# Design review: a minibinder against a Crinkler effector N-terminal domain

The surface under this binder takes in the target's N-terminal strands, a short stretch of charged and greasy side chains where a helix runs into a loop, and a helix near the C-terminus. The target is a Crinkler effector protein N-terminal domain-containing protein from the Peronosporaceae. The binder has 94 residues in three helices, and every mutation below is made in it.

Target sequence: MVKLFCAIVGVAGSAFSVRVDESDSVDDLKKAIKEEKMYLFPADKLQLFLAKKDEGRGAWLTEADVNNGVKDTDGLTPLDVAGAPLNLVDLSAEDVRFRVTKEDIMAKKTPVHVLVVVPEGAVGSASETSKMDQVVQEVHEIGMSTQR

Starting binder: GEEEEEEEEEERRLLRKFRLFFRRLEKLLRRAKNIEEARRVYEVANAFHGEYERLEDLYSEEFQERLEKLYREFKRRAKKVIKKFARRERRRRR

The two are predicted to dock like this:
Amino acid sequence: MVKLFCAIVGVAGSAFSVRVDESDSVDDLKKAIKEEKMYLFPADKLQLFLAKKDEGRGAWLTEADVNNGVKDTDGLTPLDVAGAPLNLVDLSAEDVRFRVTKEDIMAKKTPVHVLVVVPEGAVGSASETSKMDQVVQEVHEIGMSTQR
Amino acid sequence: GEEEEEEEEEERRLLRKFRLFFRRLEKLLRRAKNIEEARRVYEVANAFHGEYERLEDLYSEEFQERLEKLYREFKRRAKKVIKKFARRERRRRR
């Protein structure tokens, strides 16, 4: 099992995680994303991209990158072979291994592994996003209070 | 020792806060009038869980297990509510 952090293109603060087996297919990953987000449209309407710059040769994008304006998928490798095992498309357990520190989390330097393009109309309103940001920040501060 | 005792107490305090957080979300979920409102409540829980997943290694295995249980229970209830509204929308035809 690997834990993959995903984010929705064009939506700041949208990071989430899914747990999959590294031998699962790209199609299985789409299904896991649909289930985690409770989308009502078919999973095959999702478009996935490896969130690693320079067509997979560069660094992982970070949560900060997503929040600061990753608005498209330019320079990213599409995950468009439905049957491809994740461990053959740079999403193996070894590929995604990253030890995070409290400082990394506070600075939002933790990696994002997959960018998700959702069908038009599946993205929430800006006002609702702002309310969710406030709640997520409160939870983040609660979680950090145990590290004195 | 004293450090372990303090960490265990802090985790119990934190777990109580998260239980209250999920109780608030359940109340909001019960008030939801349509799919959009129900999904908005779920998105808050999902955002919390995503943030927690980045922090989980900082907590004991017992804490991790208990928190995942709270999230899974909430997710299950949210799924039922969302599916209920989806069925209602399918029944409404022009």
């Amino acid at each position: 099992m690997v834990k993959l952090f995903c984010a929705i293109v064009g939506v700041a603060g949208s990071a989430f995680s899914v747990r999959v087996d590294e031998s699962d297919s790209v199609d299985d990953l789409k299904k896991a994303i649909k289930e985690e987000k409770m989308y009502l449209f078919p999973a095959d309407k999702l478009q996935l991209f490896l969130a690693k710059k320079d067509e997979g040769r560069g660094a992982w994008l970070t949560e900060a990158d997503v929040n600061n304006g990753v608005k498209d998928t330019d320079g990213l490798t599409p995950l468009d072979v439905a049957g491809a095992p994740l461990n053959l498309v740079d999403l193996s357990a070894e590929d995604v291994r990253f030890r995070v520190t409290k400082e990394d989390i506070m600075a939002k330097k933790t990696p994002v592994h997959v960018l998700v393009v959702v069908p038009e109309g599946a993205v929430g309103s800006a006002s609702e996003t702002s309310k969710m940001d406030q709640v997520v920040q409160e939870v983040h501060e609660i979680g950090m209070s145990t590290q004195r | 020792g004293e450090e372990e005792e303090e960490e265990e107490e802090e985790e119990r305090r934190l777990l109580r806060k998260f239980r209250l957080f999920f109780r608030r979300l359940e109340k909001l979920l019960r008030r939801a009038k349509n799919i959009e409102e129900a999904r908005r409540v779920y998105e808050v829980a999902n955002a919390f869980h995503g943030e927690y997943e980045r922090l989980e290694d900082l907590y004991s295995e017992e804490f991790q297990e208990r928190l995942e249980k709270l999230y899974r229970e909430f997710k299950r209830r949210a799924k039922k509510v969302i599916k209920k509204f989806a069925r209602r929308e399918r029944r409404r035809r022009r």

None of these binders has been made or tested, so all structures and outcomes are computed predictions.

## 1. Binder positions 43 and 46

Mutating glutamate 43 to lysine and asparagine 46 to aspartate may render the binder far less potent than the starting design. Originally, Glu43 forms a salt bridge with target Lys37, and Asn46 hydrogen-bonds to target Glu36 and Lys37. The variant has no reliably modelled placement, but each mutation plausibly brings like charges together.

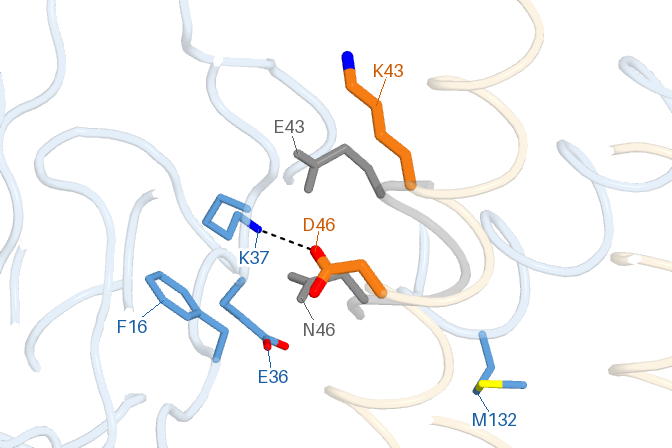
Asparagine 46 to aspartate and glutamate 43 to lysine near target Glu36 and Lys37, with old side chains gray, new ones orange and target residues blue. These views use one predicted model apiece and draw its polar contacts as dashes; the text counts only contacts that most of the models share.

## 2. Binder positions 40, 43, 55 and 79

With arginine 40 to leucine, glutamate 43 to aspartate, leucine 55 to tryptophan and lysine 79 to valine, the computed outcome is negative for binding. Trp55 keeps leucine's contact with target Ile105 and also reaches the C-terminal helix. However, the other mutations remove salt bridges to target Glu128, Lys37 and Glu35, which may outweigh the extra packing.

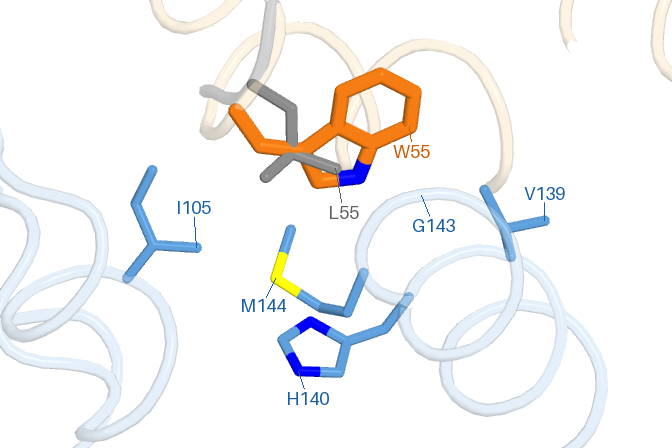
Leucine 55 to tryptophan among target Ile105, Val139, Gly143 and Met144.

## 3. Binder positions 10 and 13

After glutamate 10 to arginine and arginine 13 to lysine, the predicted grip neither tightens nor loosens appreciably. Neither original residue holds the target. Lys13 stays free, while Arg10 approaches the like-charged target Arg148 at no evident cost. The starting design remains the best so far.

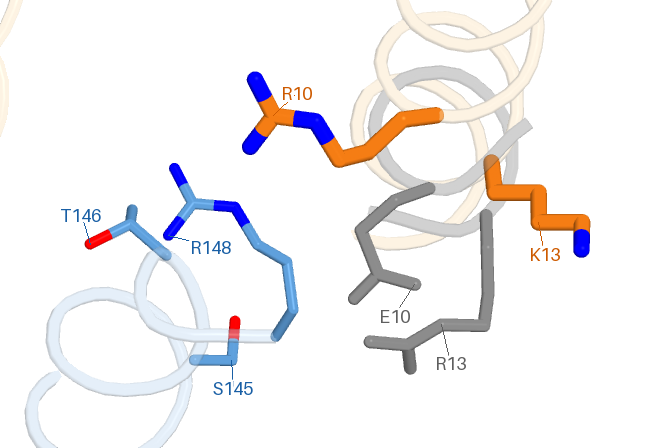
Glutamate 10 to arginine and arginine 13 to lysine near target Thr146 and Arg148.

## 4. Binder positions 51 and 71

Following glutamate 51 to aspartate and tyrosine 71 to glutamate, the modelled complex is much less stable. Asp51, like the glutamate before it, sits close to the acidic target Glu63. Glu71 gives up tyrosine's hydrogen bond to target Glu36, and the binder shifts. The pair probably adds unwelcome negative charge without relieving the existing repulsion.

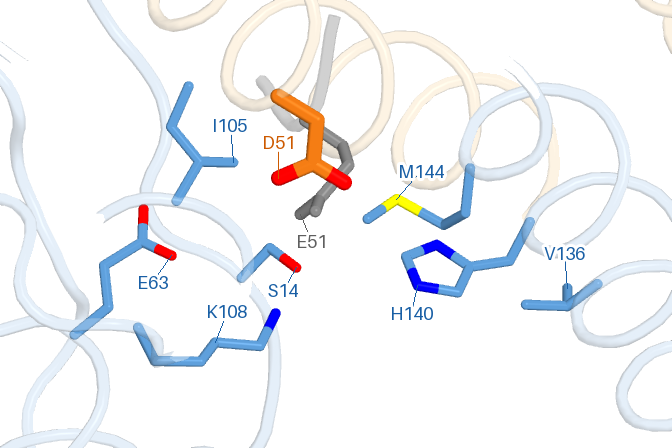
Glutamate 51 to aspartate near target Glu63.

## 5. Binder positions 42, 55, 59 and 71

The variant with tyrosine 42 to tryptophan, leucine 55 to phenylalanine, tyrosine 59 to asparagine and tyrosine 71 to leucine loses heavily on predicted affinity. The original residues touch the target at Glu36 to Met38, Ile105 and Thr146. Leucine cannot supply Tyr71's hydrogen bond, but the new complex is too uncertain to assign blame.

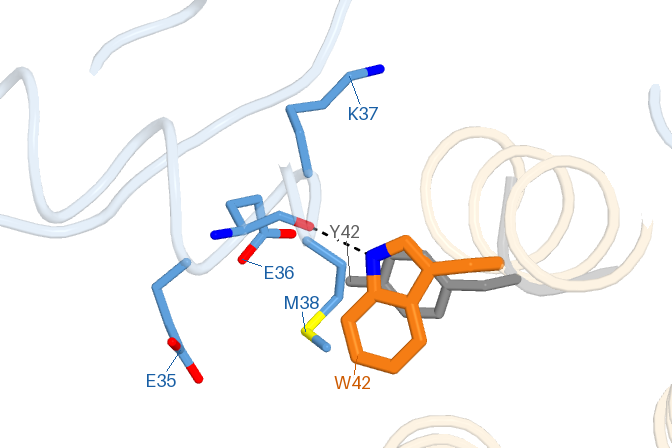
Tyrosine 42 to tryptophan beside target Glu36, Lys37 and Met38.

## 6. Binder positions 10, 51 and 53

Glutamate 10 to valine, glutamate 51 to proline and glutamate 53 to aspartate are predicted to leave the binder far less potent. Val10 and Pro51 make no lasting contact. The shorter Asp53 keeps a salt bridge to target Arg19 and hydrogen-bonds to Ser17, but loses glutamate's bonds to Lys3. Proline may also distort the binder's central helix.

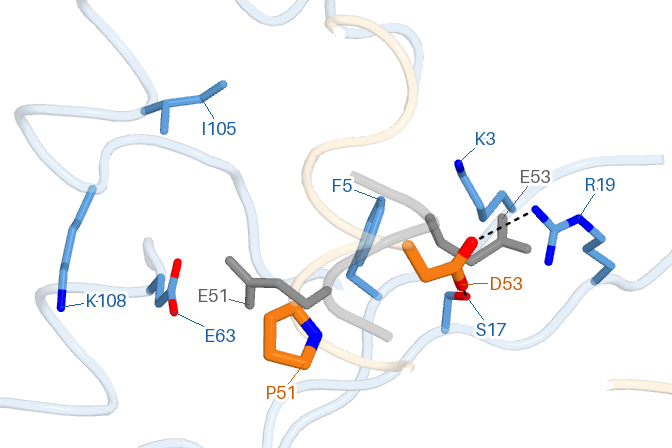
Glutamate 53 to aspartate and glutamate 51 to proline, with target Lys3, Ser17, Arg19 and Glu63.

## 7. Binder positions 51 and 55

For glutamate 51 to lysine with leucine 55 to arginine, the computed outcome is positive for binding. Lys51 removes the repulsion with target Glu63, hydrogen-bonds to the backbone of target Met144 and rests against Gln147. Arg55 still lies on target Ile105, while adding a salt bridge to Glu63 and a hydrogen bond to the Arg148 backbone.

The binder shifts along the target's C-terminal helix. Long, basic side chains seem to suit this spot, since they can both pack and donate hydrogen bonds. Both mutations carry forward in the best design so far.

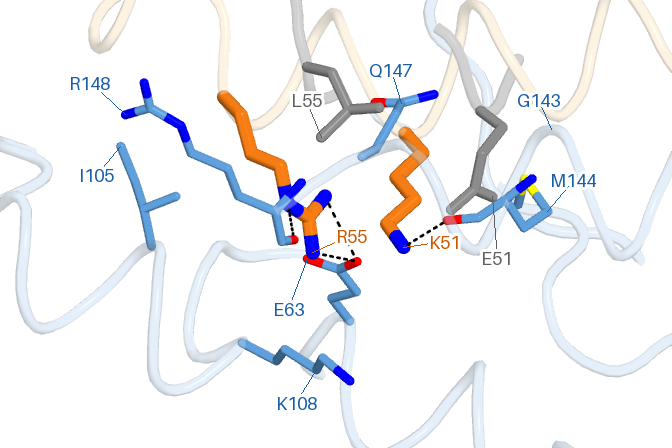
Leucine 55 to arginine and glutamate 51 to lysine among target Glu63, Ile105, Met144, Gln147 and Arg148.

## 8. Binder positions 32, 46 and 79

With alanine 32 to glycine, asparagine 46 to methionine and lysine 79 to valine, the predicted grip loosens sharply. Met46 trades hydrogen bonds to target Glu36 and Lys37 for packing on them and Phe16. Val79 keeps target Met38 but loses the Glu35 salt bridge, and Gly32 drops a faint contact. Greasy side chains appear to be poor substitutes along this charged stretch.

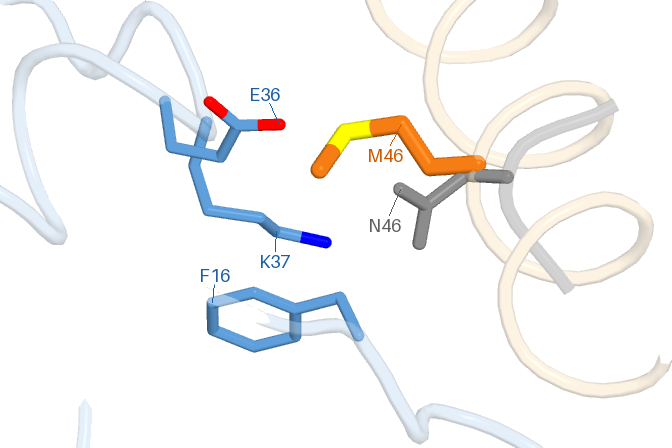
Asparagine 46 to methionine beside target Phe16, Glu36 and Lys37.

## 9. Binder positions 37 and 48

Following glutamate 37 to methionine and phenylalanine 48 to tyrosine, the complex is computed to be less stable. Met37 rests on target Met132, as glutamate does. Tyr48 gains hydrogen bonds to target His140 but loses the backbone bond to Gln147, and binder Lys51 lets go of target Met144. The added hydroxyl may disturb its neighbours more than it helps.

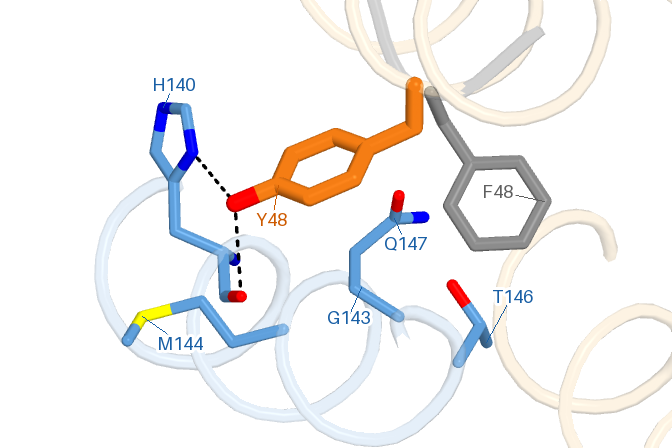
Phenylalanine 48 to tyrosine against target His140, Gly143, Met144 and Gln147.

## 10. Binder positions 21 and 59

Against the best design so far, phenylalanine 21 to tryptophan with tyrosine 59 to tryptophan roughly ties on predicted affinity. Trp21 covers target Val139 and Gly143 as phenylalanine does, adding a hydrogen bond to the Val139 backbone. Position 59 stays clear of the target. The larger rings seem tolerated, but neither is kept.

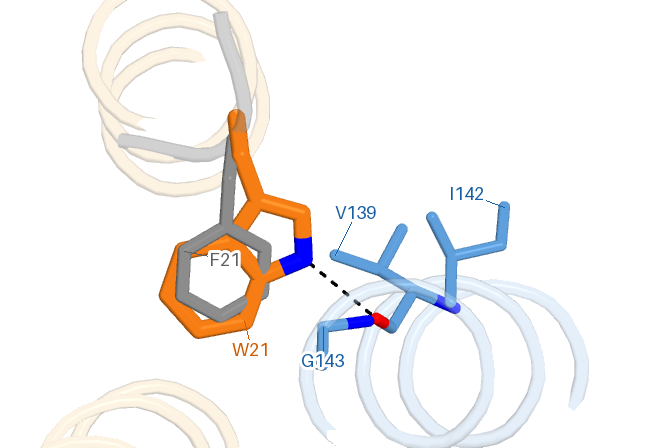
Phenylalanine 21 to tryptophan over target Val139 and Gly143.

## 11. Binder positions 40 and 52

Arginine 40 to tyrosine and tyrosine 52 to phenylalanine may render the binder less potent, by prediction. Tyr40 exchanges a salt bridge with target Asp133 for packing on Val136. Phe52 only grazes target Gln147, losing a backbone hydrogen bond there, as does binder Phe48. Together with design 2, this suggests that position 40 benefits from arginine's polar tip.

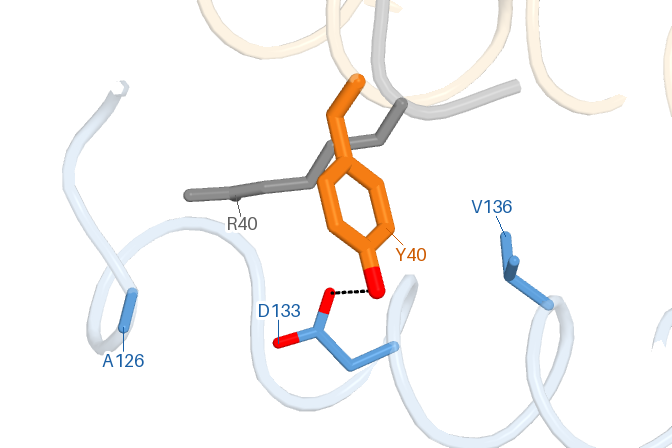
Arginine 40 to tyrosine near target Asp133 and Val136.

## 12. Binder positions 25, 54, 59 and 75

The computed outcome of leucine 25 to tyrosine, arginine 54 to histidine, tyrosine 59 to glutamine and lysine 75 to tryptophan is negative for binding. His54 still touches target Phe5, Glu63 and Thr110, but lacks arginine's salt bridge. Trp75 swaps a salt bridge to target Glu36 for packing and a backbone bond. Tyr25 leaves target Val139, and Gln59 stays free. The cost may be spread over several sites.

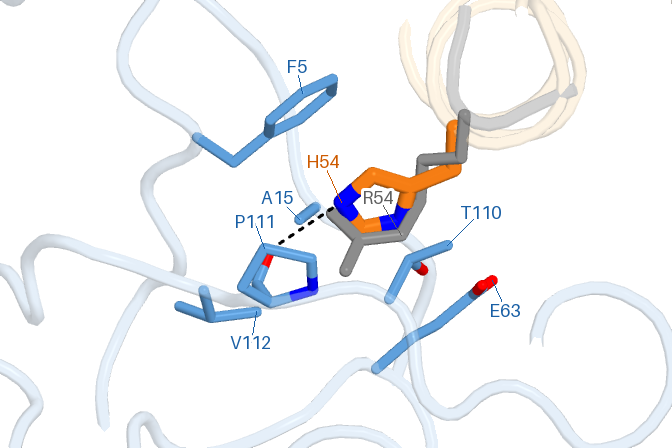
Arginine 54 to histidine among target Phe5, Glu63, Thr110 and Pro111.

## 13. Binder positions 17, 36 and 57

After lysine 17 to glutamate, glutamate 36 to arginine and aspartate 57 to glutamine, the predicted grip tightens. None of the old residues holds the target. Now Arg36 forms a salt bridge with target Asp133 and lies against Glu128, Gln57 meets target Ile105, and Glu17 brushes target Thr146. Binder Arg40 also gains a hydrogen bond to target Gln137.

Turning an acid into a base beside two target acids is a plausible source of the gain, though it is not tried alone. All three mutations join the best design so far.

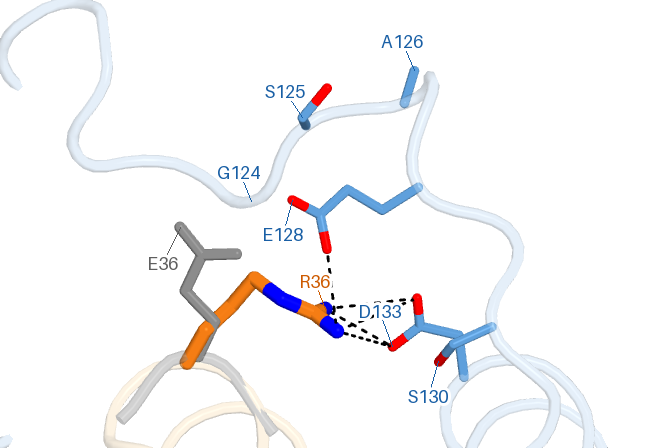
Glutamate 36 to arginine near target Glu128, Ser130 and Asp133.

## 14. Binder positions 41, 42, 54 and 56

Following valine 41 to serine, tyrosine 42 to phenylalanine, arginine 54 to threonine and glutamate 56 to serine, the modelled complex is less stable. Thr54 still touches target Phe5 and Thr110 but loses Glu63 and all of arginine's hydrogen bonds. Ser56 gives up the salt bridge to target Lys3, Phe42 loses a bond to the target Glu36 backbone, and Ser41 loses faint contacts. The binder shifts, perhaps because the shorter side chains anchor it poorly.

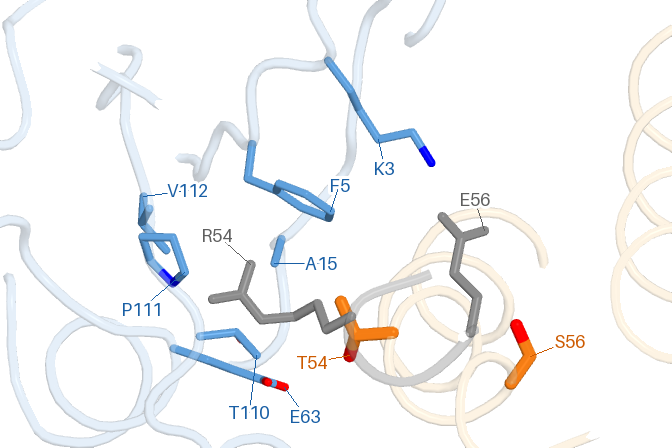
Arginine 54 to threonine and glutamate 56 to serine, with target Lys3, Phe5, Glu63 and Thr110.

## 15. Binder positions 44, 53, 56 and 58

The variant with valine 44 to serine, glutamate 53 to leucine, glutamate 56 to leucine and leucine 58 to phenylalanine loses by a wide margin on predicted affinity. Beforehand, Val44 touches target His140, Leu58 touches target Lys102 and Ile105, and the glutamates bond to target Ser17 and Lys3. No dependable arrangement emerges for the variant. Leucines probably leave those polar strand residues without partners.

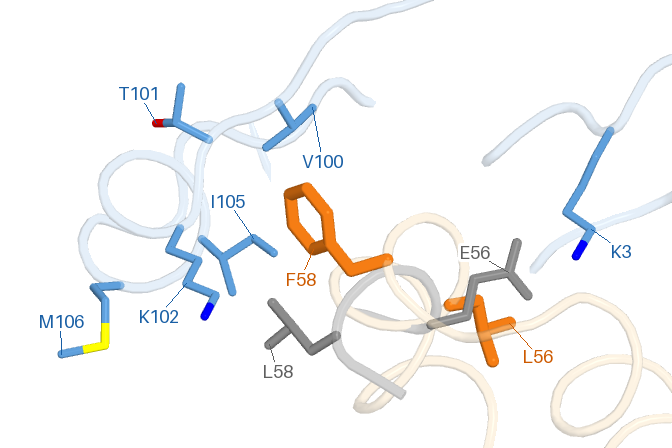
Leucine 58 to phenylalanine and glutamate 56 to leucine, with target Lys3, Lys102 and Ile105.

## 16. Binder positions 18, 42, 50 and 54

Phenylalanine 18 to alanine, tyrosine 42 to valine, glycine 50 to valine and arginine 54 to tyrosine are predicted to make the binder more potent. Where glycine scarcely reaches the target, Val50 packs against its Phe5, Ala15 and Phe16. Tyr54 loses the salt bridge to target Glu63 but keeps the Pro111 backbone bond and extends its packing to Phe98 and Pro111, further than histidine or threonine.

Ala18 leaves target Gln147, and Val42 retains only target Met38. Better filling around target Phe5 likely outweighs these losses. All four mutations carry forward in the best design so far.

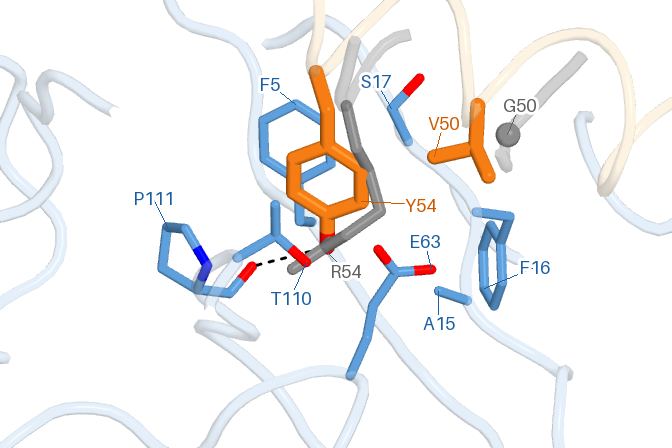
Arginine 54 to tyrosine and glycine 50 to valine against target Phe5, Ala15, Phe16, Thr110 and Pro111.

## 17. Binder positions 25, 35, 43 and 46

For leucine 25 to glutamate, isoleucine 35 to valine, glutamate 43 to valine and asparagine 46 to aspartate, the computed outcome is negative for binding. Asp46 turns a hydrogen bond with target Lys37 into a salt bridge, but sits near the like-charged target Glu36. Val35 keeps target Leu40, while positions 25 and 43 hardly touch the target before or after. The binder shifts and its Leu28 loses target Met132 and Val136, so repulsion and lost packing may both contribute.

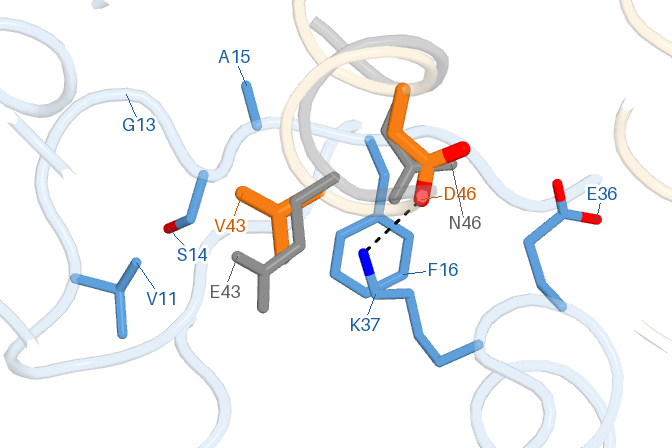
Asparagine 46 to aspartate and glutamate 43 to valine near target Phe16, Glu36 and Lys37.

## 18. Binder positions 44 and 75

With valine 44 to alanine and lysine 75 to histidine, the predicted grip is about unchanged. Ala44 only skims target His140, where valine packs. His75 stays on target Met38 and replaces the Glu36 salt bridge with hydrogen bonds to the Glu35 and Glu36 backbone, which may compensate. Neither mutation is kept.

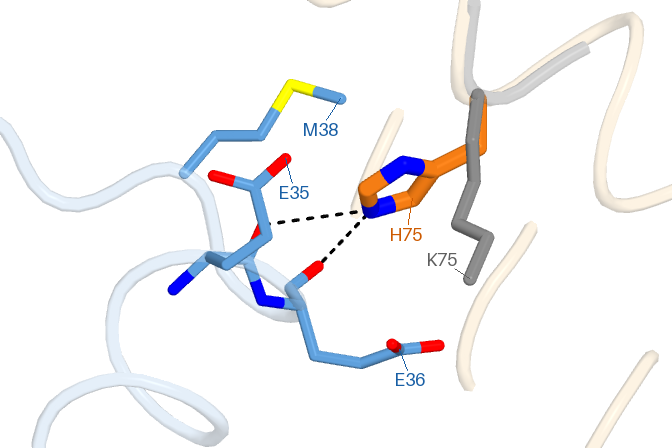
Lysine 75 to histidine beside target Glu35, Glu36 and Met38.

## What this target wants

Design 16, which includes the mutations of designs 7 and 13, is the best overall. It is predicted to bind far better than the starting design, with a confidently modelled interface.

Final binder: GEEEEEEEEEERRLLREARLFFRRLEKLLRRAKNIREARRVVEVANAFHVKYEYREQLYSEEFQERLEKLYREFKRRAKKVIKKFARRERRRRR

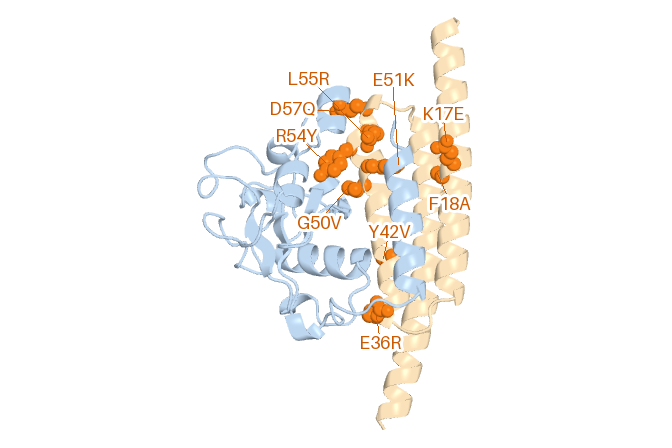
The final complex, with the target pale blue, the binder pale orange and side chains that differ from the start as orange spheres.

Mutations always come in groups here, so individual preferences are inferences. The predictions favor filling the patch around target Phe5 with valine at binder position 50 and tyrosine at 54. They favor long, basic residues at 51 and 55, near target Glu63 and Gln147, and arginines at 36 and 40, facing the target's Glu128 to Gln137. Binder Glu53 and Glu56 complement target Lys3 and Arg19.

Beside the target's Glu35 to Lys37, the favored arrangement keeps neutral Asn46 and hydrogen-bonding groups at 71, 75 and 79. Greasy contacts complete the interface: binder Phe21, Leu28 and Phe48 lie on the C-terminal helix, and Ile35, Val42 and Ile82 cover target Met38 and Leu40.

The predictions argue against acids facing target Glu36 or Glu63, proline in the central helix, and shortening or neutralizing the glutamates at 53 and 56. They also discourage trading away several polar contacts at once for packing, unless the new side chains fill a hydrophobic patch like the one around target Phe5.